Biochemist: What are we starting from?

Structural biologist: The target is a bacterial peptidyl-prolyl cis-trans isomerase: MAAAPTTEKLPSGVIVEHVTQGTGAQPAADDVVKVNYRGTLPNGTEFDSSAKHGGPATFPLNRVIPCWTQGVQKMKVGGKAKLTCPAATAYGERGVGPIPPNTDLTFEVELVGIVK

The binder is a nanobody, numbered sequentially along its chain: EVQLVESGGGLVQPGGSLRLSCAASGFPFGGYDMSWVRQAPGKGLEWVSYINNGGTMINYADSVKGRFTISRDNSKNTLYLQMNSLRAEDTASYYCARLDFIIPSAIVWGQGTLVTVSS

Structure prediction before any mutation:
Amino acid sequence: MAAAPTTEKLPSGVIVEHVTQGTGAQPAADDVVKVNYRGTLPNGTEFDSSAKHGGPATFPLNRVIPCWTQGVQKMKVGGKAKLTCPAATAYGERGVGPIPPNTDLTFEVELVGIVK
Amino acid sequence: EVQLVESGGGLVQPGGSLRLSCAASGFPFGGYDMSWVRQAPGKGLEWVSYINNGGTMINYADSVKGRFTISRDNSKNTLYLQMNSLRAEDTASYYCARLDFIIPSAIVWGQGTLVTVSS
């Protein structure tokens, strides 16, 4: 049986809850990562997902929202984590689309690989 | 080349109607959420409306609820804004935006179309 998930709270308030520990490489801030993900509002409404875009997506970690820059670096390839993103590490006071101002976000992230 | 080109703006009297279009090219339009955003002369940007990729989730700013209707036709790669009961305060340049929730700098903006509501 799997052990209880390991949870890390970062100085920014980002929470990384490791659902499955990866065994592969750990990305750095200047890496491009390949992920499956699902983003949800506090009420559980999905606002974005990799499935919506046809499968795993690639992102340069130095250009994503700060929550992802910080949180995905705590993962290893093959891992799955739940990221809790304080609004300040996401879209802050302005919001975007269906995301209201000052809204904390949740992302379920699977780190599929690192693209160099 | 990713492009968004708005059209349908013009001069209209208060109480009138206009339909804006945003023609998209260079990307798989049906995979992206879209918004309309406006900028009145000398003012900042104001979010107007949002529609998800499938057209099943739609939101409006309070200032336009009941008067504006966002829609999309994914087979034509086109976003629409039907504007009814126009008021002087609706005067602005209207922009469509292709949203990106993960990379803020990847949001794509059109060049805008001017709507003037005046007697």

Its CDR3 lies against a largely hydrophobic patch, CDR1 meets the target's K52 and H53, and CDR2 reaches target T45, K52, G97 and P98. Every structure here is computed, and outcomes reflect predicted interface scores, not measured affinities.

Biochemist: Round one makes the substitution I103Q in the binder's CDR3, where isoleucine rests against target F59, P60, R63 and V64. What happens?

Structural biologist: It ranks higher and becomes the current lead. Glutamine keeps these neighbours except V64. A polar tip may suit a spot bordered by arginine, though no new hydrogen bond explains the gain.

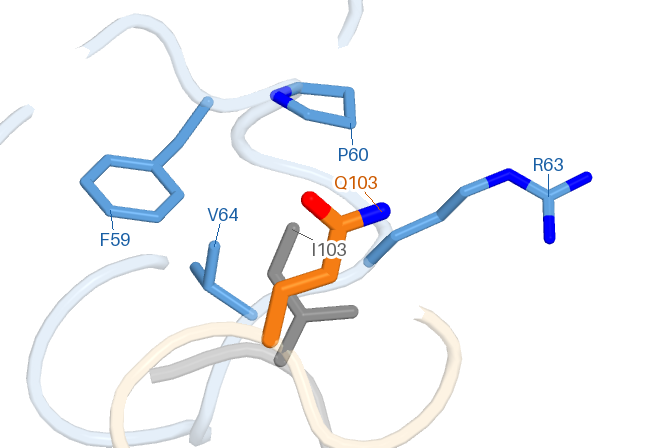
I103Q beside target F59, P60, R63 and V64, with the old side chain gray, the new one orange and target residues blue. Each close-up shows one of several predicted models, with close polar atoms joined by dashes; only those that persist from model to model count as bonds in the text.

Biochemist: Next is G31L/S105E. In CDR1, G31 makes a backbone hydrogen bond to target H53; in CDR3, S105 now only grazes target R63.

Structural biologist: Predicted binding is stronger, so both carry forward. Leucine keeps the hydrogen bond and leans on H53, while glutamate forms a salt bridge with R63. Either could account for the improvement.

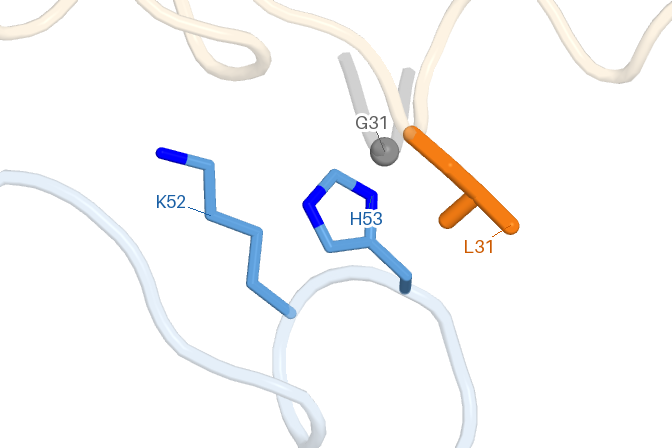
G31L with target K52 and H53.

Biochemist: What about S35T/I102T/Q103E? S35 brushes target G97, and Q103 meets target F59, P60 and R63. I102 nestles among target Y37, F59, V64, W68 and F107, with a backbone hydrogen bond to I65.

Structural biologist: That comes out far behind in the prediction, with no reliable placement of the binder. Putting a small, polar threonine in that greasy pocket is a plausible cause, but it isn't isolated.

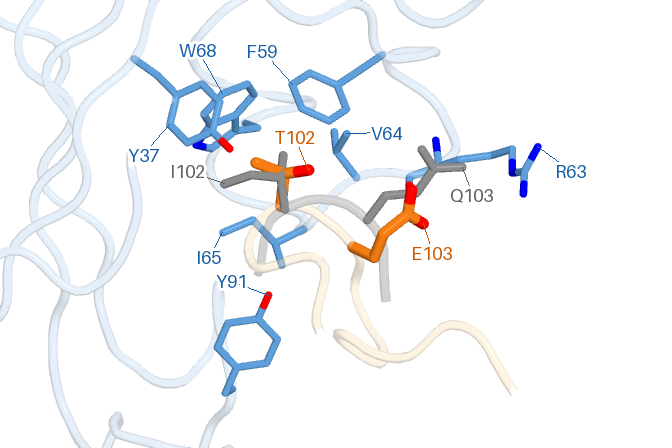
I102T/Q103E among target Y37, F59, R63, V64, I65, W68 and Y91.

Biochemist: And L31K/Q103L, changing the leucine against target H53 and the glutamine beside target F59, P60 and R63?

Structural biologist: It is inferior by the score. Lysine retains only the backbone bond to H53. Leucine adds target V64, as does the binder's P104, and E105 lies closer against R63. Those extra contacts apparently don't compensate, and either substitution could be responsible.

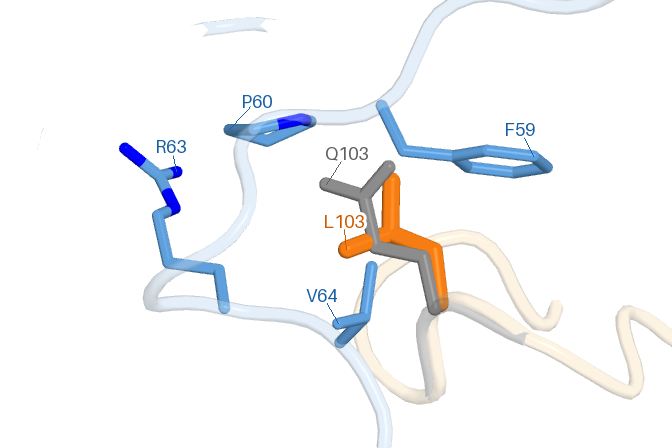
Q103L with target F59, P60, R63 and V64.

Biochemist: Round five is D33N/Y50H. D33 in CDR1 forms a salt bridge with target K52, and Y50 in CDR2 covers target G97 and P98.

Structural biologist: This is expected to be a much weaker binder. Neutral asparagine gives up the salt bridge and just skims target F47 and D48. Histidine holds only P98, which the binder's M57 stops touching. Lost charge pairing and a smaller ring may both contribute.

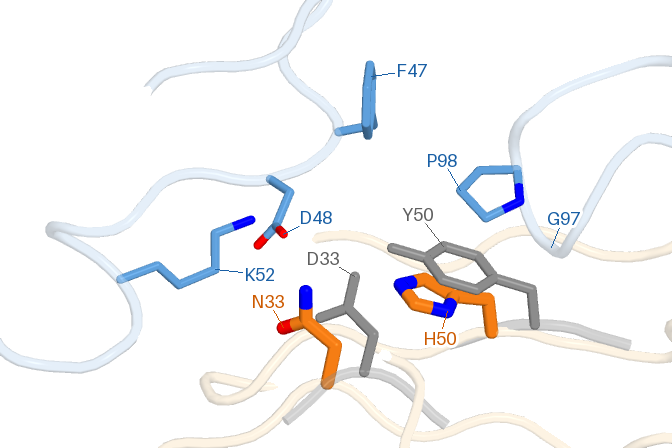
D33N/Y50H near target F47, D48, K52, G97 and P98.

Biochemist: How does Y32F/Y50L fare? Y32 in CDR1 leans on target H53, and Y50 on that same glycine and proline.

Structural biologist: It ranks far lower. Phenylalanine hardly reaches H53. Leucine still meets G97 and P98, but the binder's M57 again loses P98. A broad aromatic face may fit the proline better, although the missing hydroxyl at 32 could matter too.

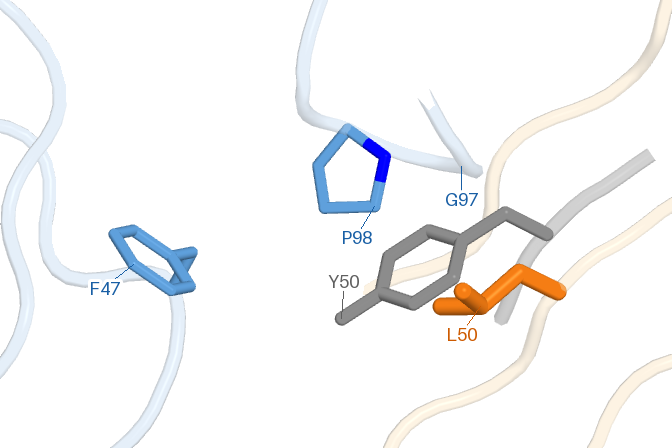
Y50L with target F47, G97 and P98.

Biochemist: Then comes I102V/P104N, involving the isoleucine in the aromatic pocket and the CDR3 proline against target I65.

Structural biologist: Predicted binding is much weaker. Valine keeps the backbone bond but falls short of target F107. Asparagine trades the I65 contact for a backbone bond to target R63; E105 also settles against R63, while Q103 leaves target P60. An underfilled pocket or a loop loosened without its proline could explain it.

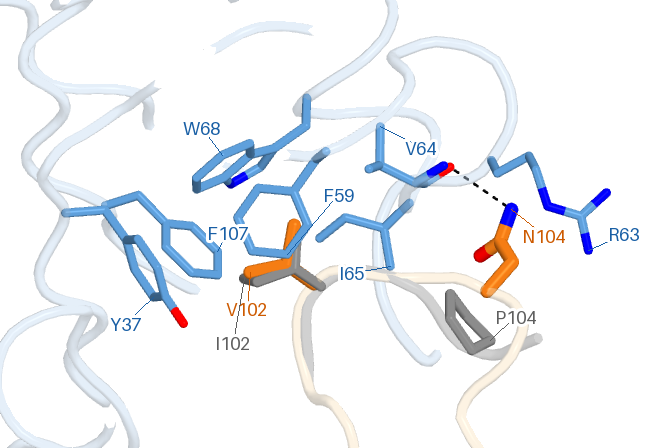
I102V/P104N among target Y37, F59, R63, V64, I65, W68 and F107.

Biochemist: What of S35D/N53L? The serine is just within reach of target G97, and the CDR2 asparagine sits against target K52.

Structural biologist: They come out about level, so the current lead stays. Aspartate hydrogen-bonds to the G97 backbone and leucine keeps the K52 contact, but the binder's L31 and Y32 no longer rest on target H53. Gains and losses may cancel.

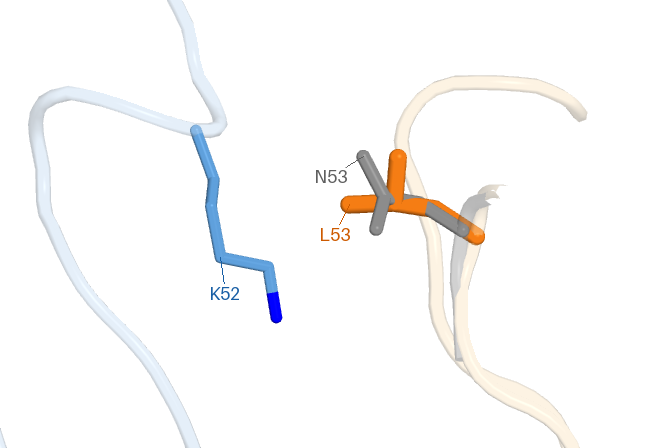
N53L beside target K52.

Biochemist: Round nine is D100S alone. In the current lead, this CDR3 aspartate has only glancing contact with target F59 and Y91.

Structural biologist: The ranking is essentially unchanged, and it isn't kept. Serine merely brushes Y91, suggesting the acidic side chain contributes little.

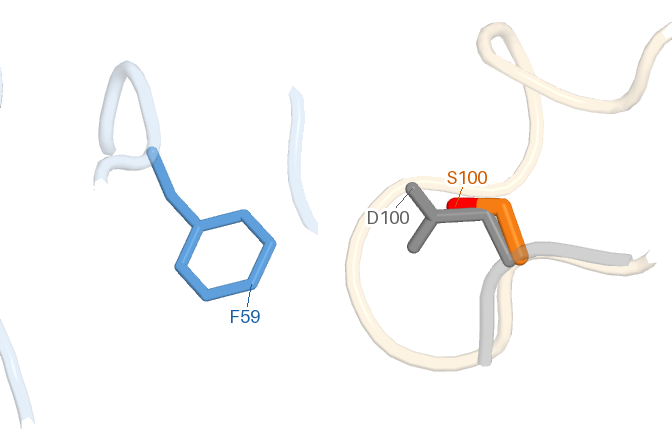
D100S near target F59.

Biochemist: Now G30A/L31R/G55S. Neither G30 in CDR1 nor G55 in CDR2 touches the target consistently, while L31 has its side-chain contact and backbone bond with target H53.

Structural biologist: This is superior by the score and takes over as the current lead. Arginine preserves both interactions, and alanine and serine find no lasting partner, so the contacts don't explain it. Arginine may lie well against the histidine ring, or replacing glycines may steady the loops.

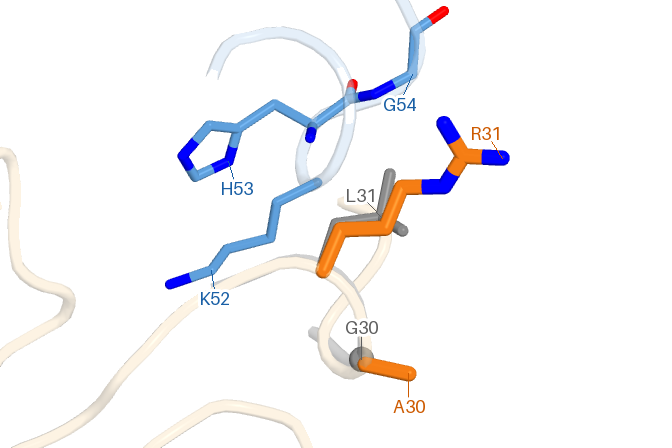
G30A/L31R near target K52, H53 and G54.

Biochemist: And if that arginine against target H53 becomes lysine, R31K?

Structural biologist: The design ranks lower, although lysine keeps both the contact and the backbone bond. Positive charge alone therefore seems insufficient. Arginine's flat guanidinium group may suit the ring better.

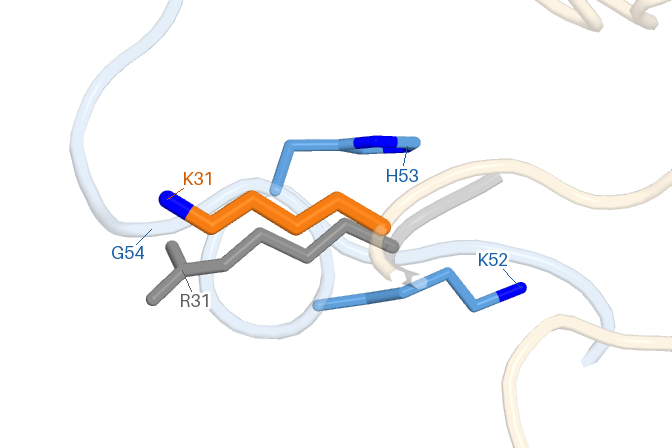
R31K with target K52, H53 and G54.

Biochemist: Round twelve is Y32L/Y50D/P104G. The old residues lie against the target's H53, its G97 and P98, and its I65, respectively.

Structural biologist: It falls far behind, and the prediction offers no dependable arrangement of the complex. Losing two aromatic rings, placing a charge by target P98 and making CDR3 more flexible could each hurt.

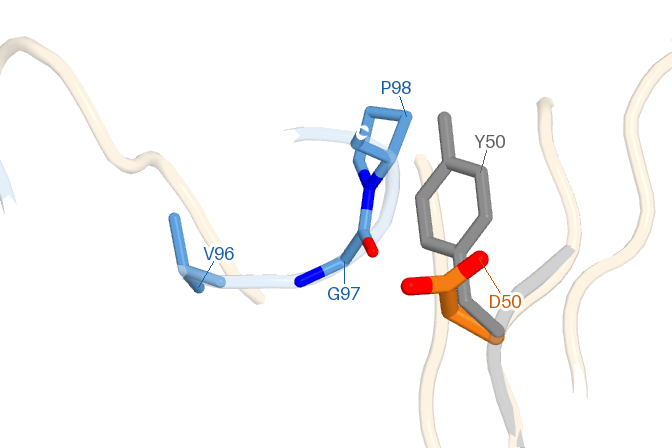
Y50D by target V96, G97 and P98, with the variant laid onto the earlier design's pose.

Biochemist: How about R31N/N53S/E105D? These residues currently meet target H53, rest on target K52 and form the salt bridge with target R63.

Structural biologist: That is expected to be a weaker binder. Asparagine keeps only the backbone bond to H53, and serine scarcely reaches K52. Aspartate lies against R63 and still pairs with it, so reduced contact around K52 and H53 is the more visible possible cause.

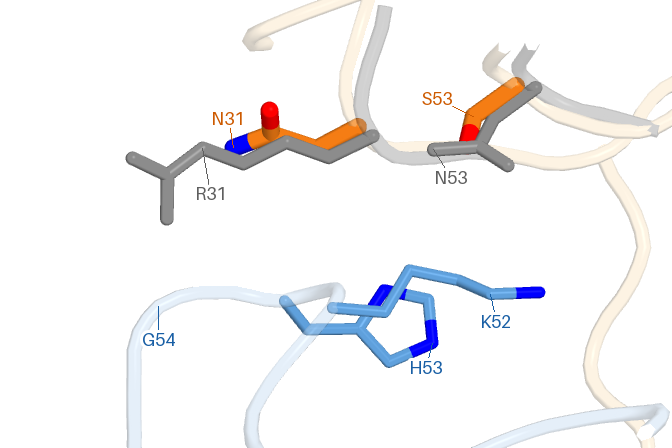
R31N/N53S near target K52, H53 and G54.

Biochemist: And R31N/Q103I/E105D? R31 and E105 have those same partners, and Q103 now lies along target F59 and P60.

Structural biologist: It is far inferior by the score. Asparagine keeps both H53 interactions here. Isoleucine meets F59 and R63 but not P60, and aspartate loses the salt bridge. Perhaps the shorter acid pairs less dependably when its surroundings change. The result also fits the earlier preference for glutamine at 103.

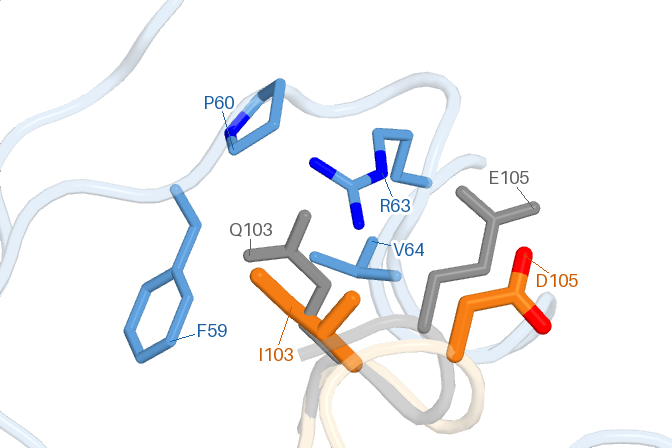
Q103I/E105D with target F59, P60, R63 and V64.

Biochemist: What does F101L do? This CDR3 phenylalanine touches target F47, D48, V96, P98 and I99, and its backbone hydrogen-bonds to target Y91.

Structural biologist: Predicted binding is weaker. Leucine keeps the bond but no longer reaches D48 or I99. The binder's N59 gains a hydrogen bond to the target's G97 backbone, while its M57 loses target T45. The larger ring probably fills this hollow more completely.

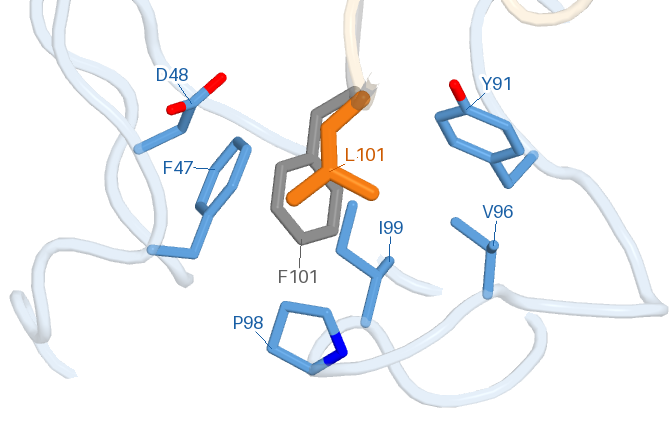
F101L among target F47, D48, Y91, V96, P98 and I99.

Biochemist: Suppose it is D100Y/F101L, changing that phenylalanine along with the aspartate that skims target F59 and Y91?

Structural biologist: That also comes out behind the current lead. Tyrosine rests on target H53 and F59, but leucine again misses target D48 and I99. Added contact next door doesn't appear to replace the ring at 101.

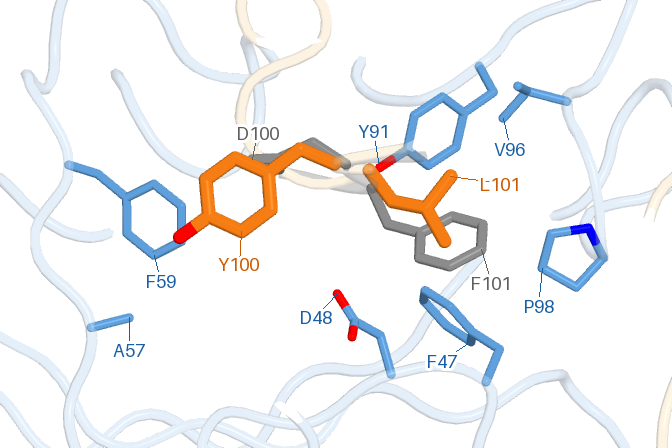
D100Y/F101L near target F47, D48, A57, F59, Y91, V96 and P98.

Biochemist: Round seventeen is I102Y, at the isoleucine enclosed by target Y37, F59, V64, W68 and F107.

Structural biologist: It ranks much lower. Tyrosine keeps the backbone bond to target I65 and hydrogen-bonds to target D48, but loses V64. The binder's D33 ends up near the like-charged D48, and its M57 and P104 lose target T45 and I65. The bulky ring seems to shift the surrounding interface.

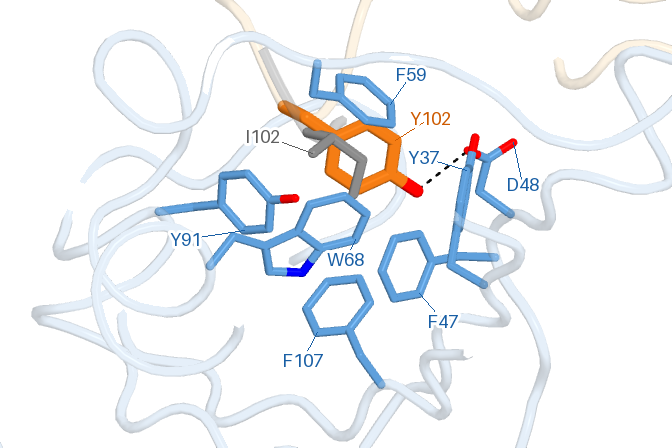
I102Y among target Y37, F47, D48, F59, W68, Y91 and F107.

Biochemist: Which design is best overall?

Structural biologist: The one from round ten, carrying G30A/G31R/G55S/I103Q/S105E relative to the start. It ranks far higher than the starting design, and its predicted interface is confident: EVQLVESGGGLVQPGGSLRLSCAASGFPFARYDMSWVRQAPGKGLEWVSYINNGSTMINYADSVKGRFTISRDNSKNTLYLQMNSLRAEDTASYYCARLDFIQPEAIVWGQGTLVTVSS

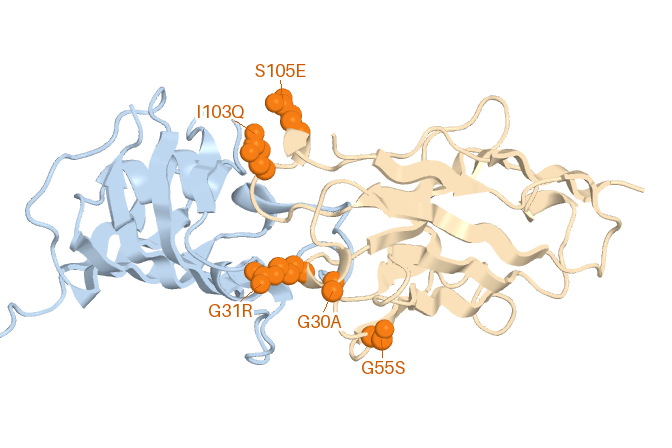
The final complex, with the target pale blue, the binder pale orange and side chains that differ from the start as orange spheres.

Biochemist: So what does this target want from a binder?

Structural biologist: The predictions favor a closely fitted hydrophobic centre in CDR3: phenylalanine at 101 between target F47 and the V96 to I99 loop, and isoleucine at 102 in the pocket lined by target Y37, F59, V64, W68 and F107. Around it, they prefer glutamine over isoleucine at 103 by target F59 and P60, and arginine over lysine at 31 against target H53.

With less certainty, because these changed only in combination, they favor D33 and E105 paired with target K52 and R63, tyrosines at 32 and 50 against target H53 and P98, and proline at 104 against target I65. Position 100 tolerates serine. They argue against shrinking 101, giving 102 a bulky ring and, more tentatively, making 102 smaller or polar. An extra contact or hydrogen bond is not expected to help much if it displaces existing ones.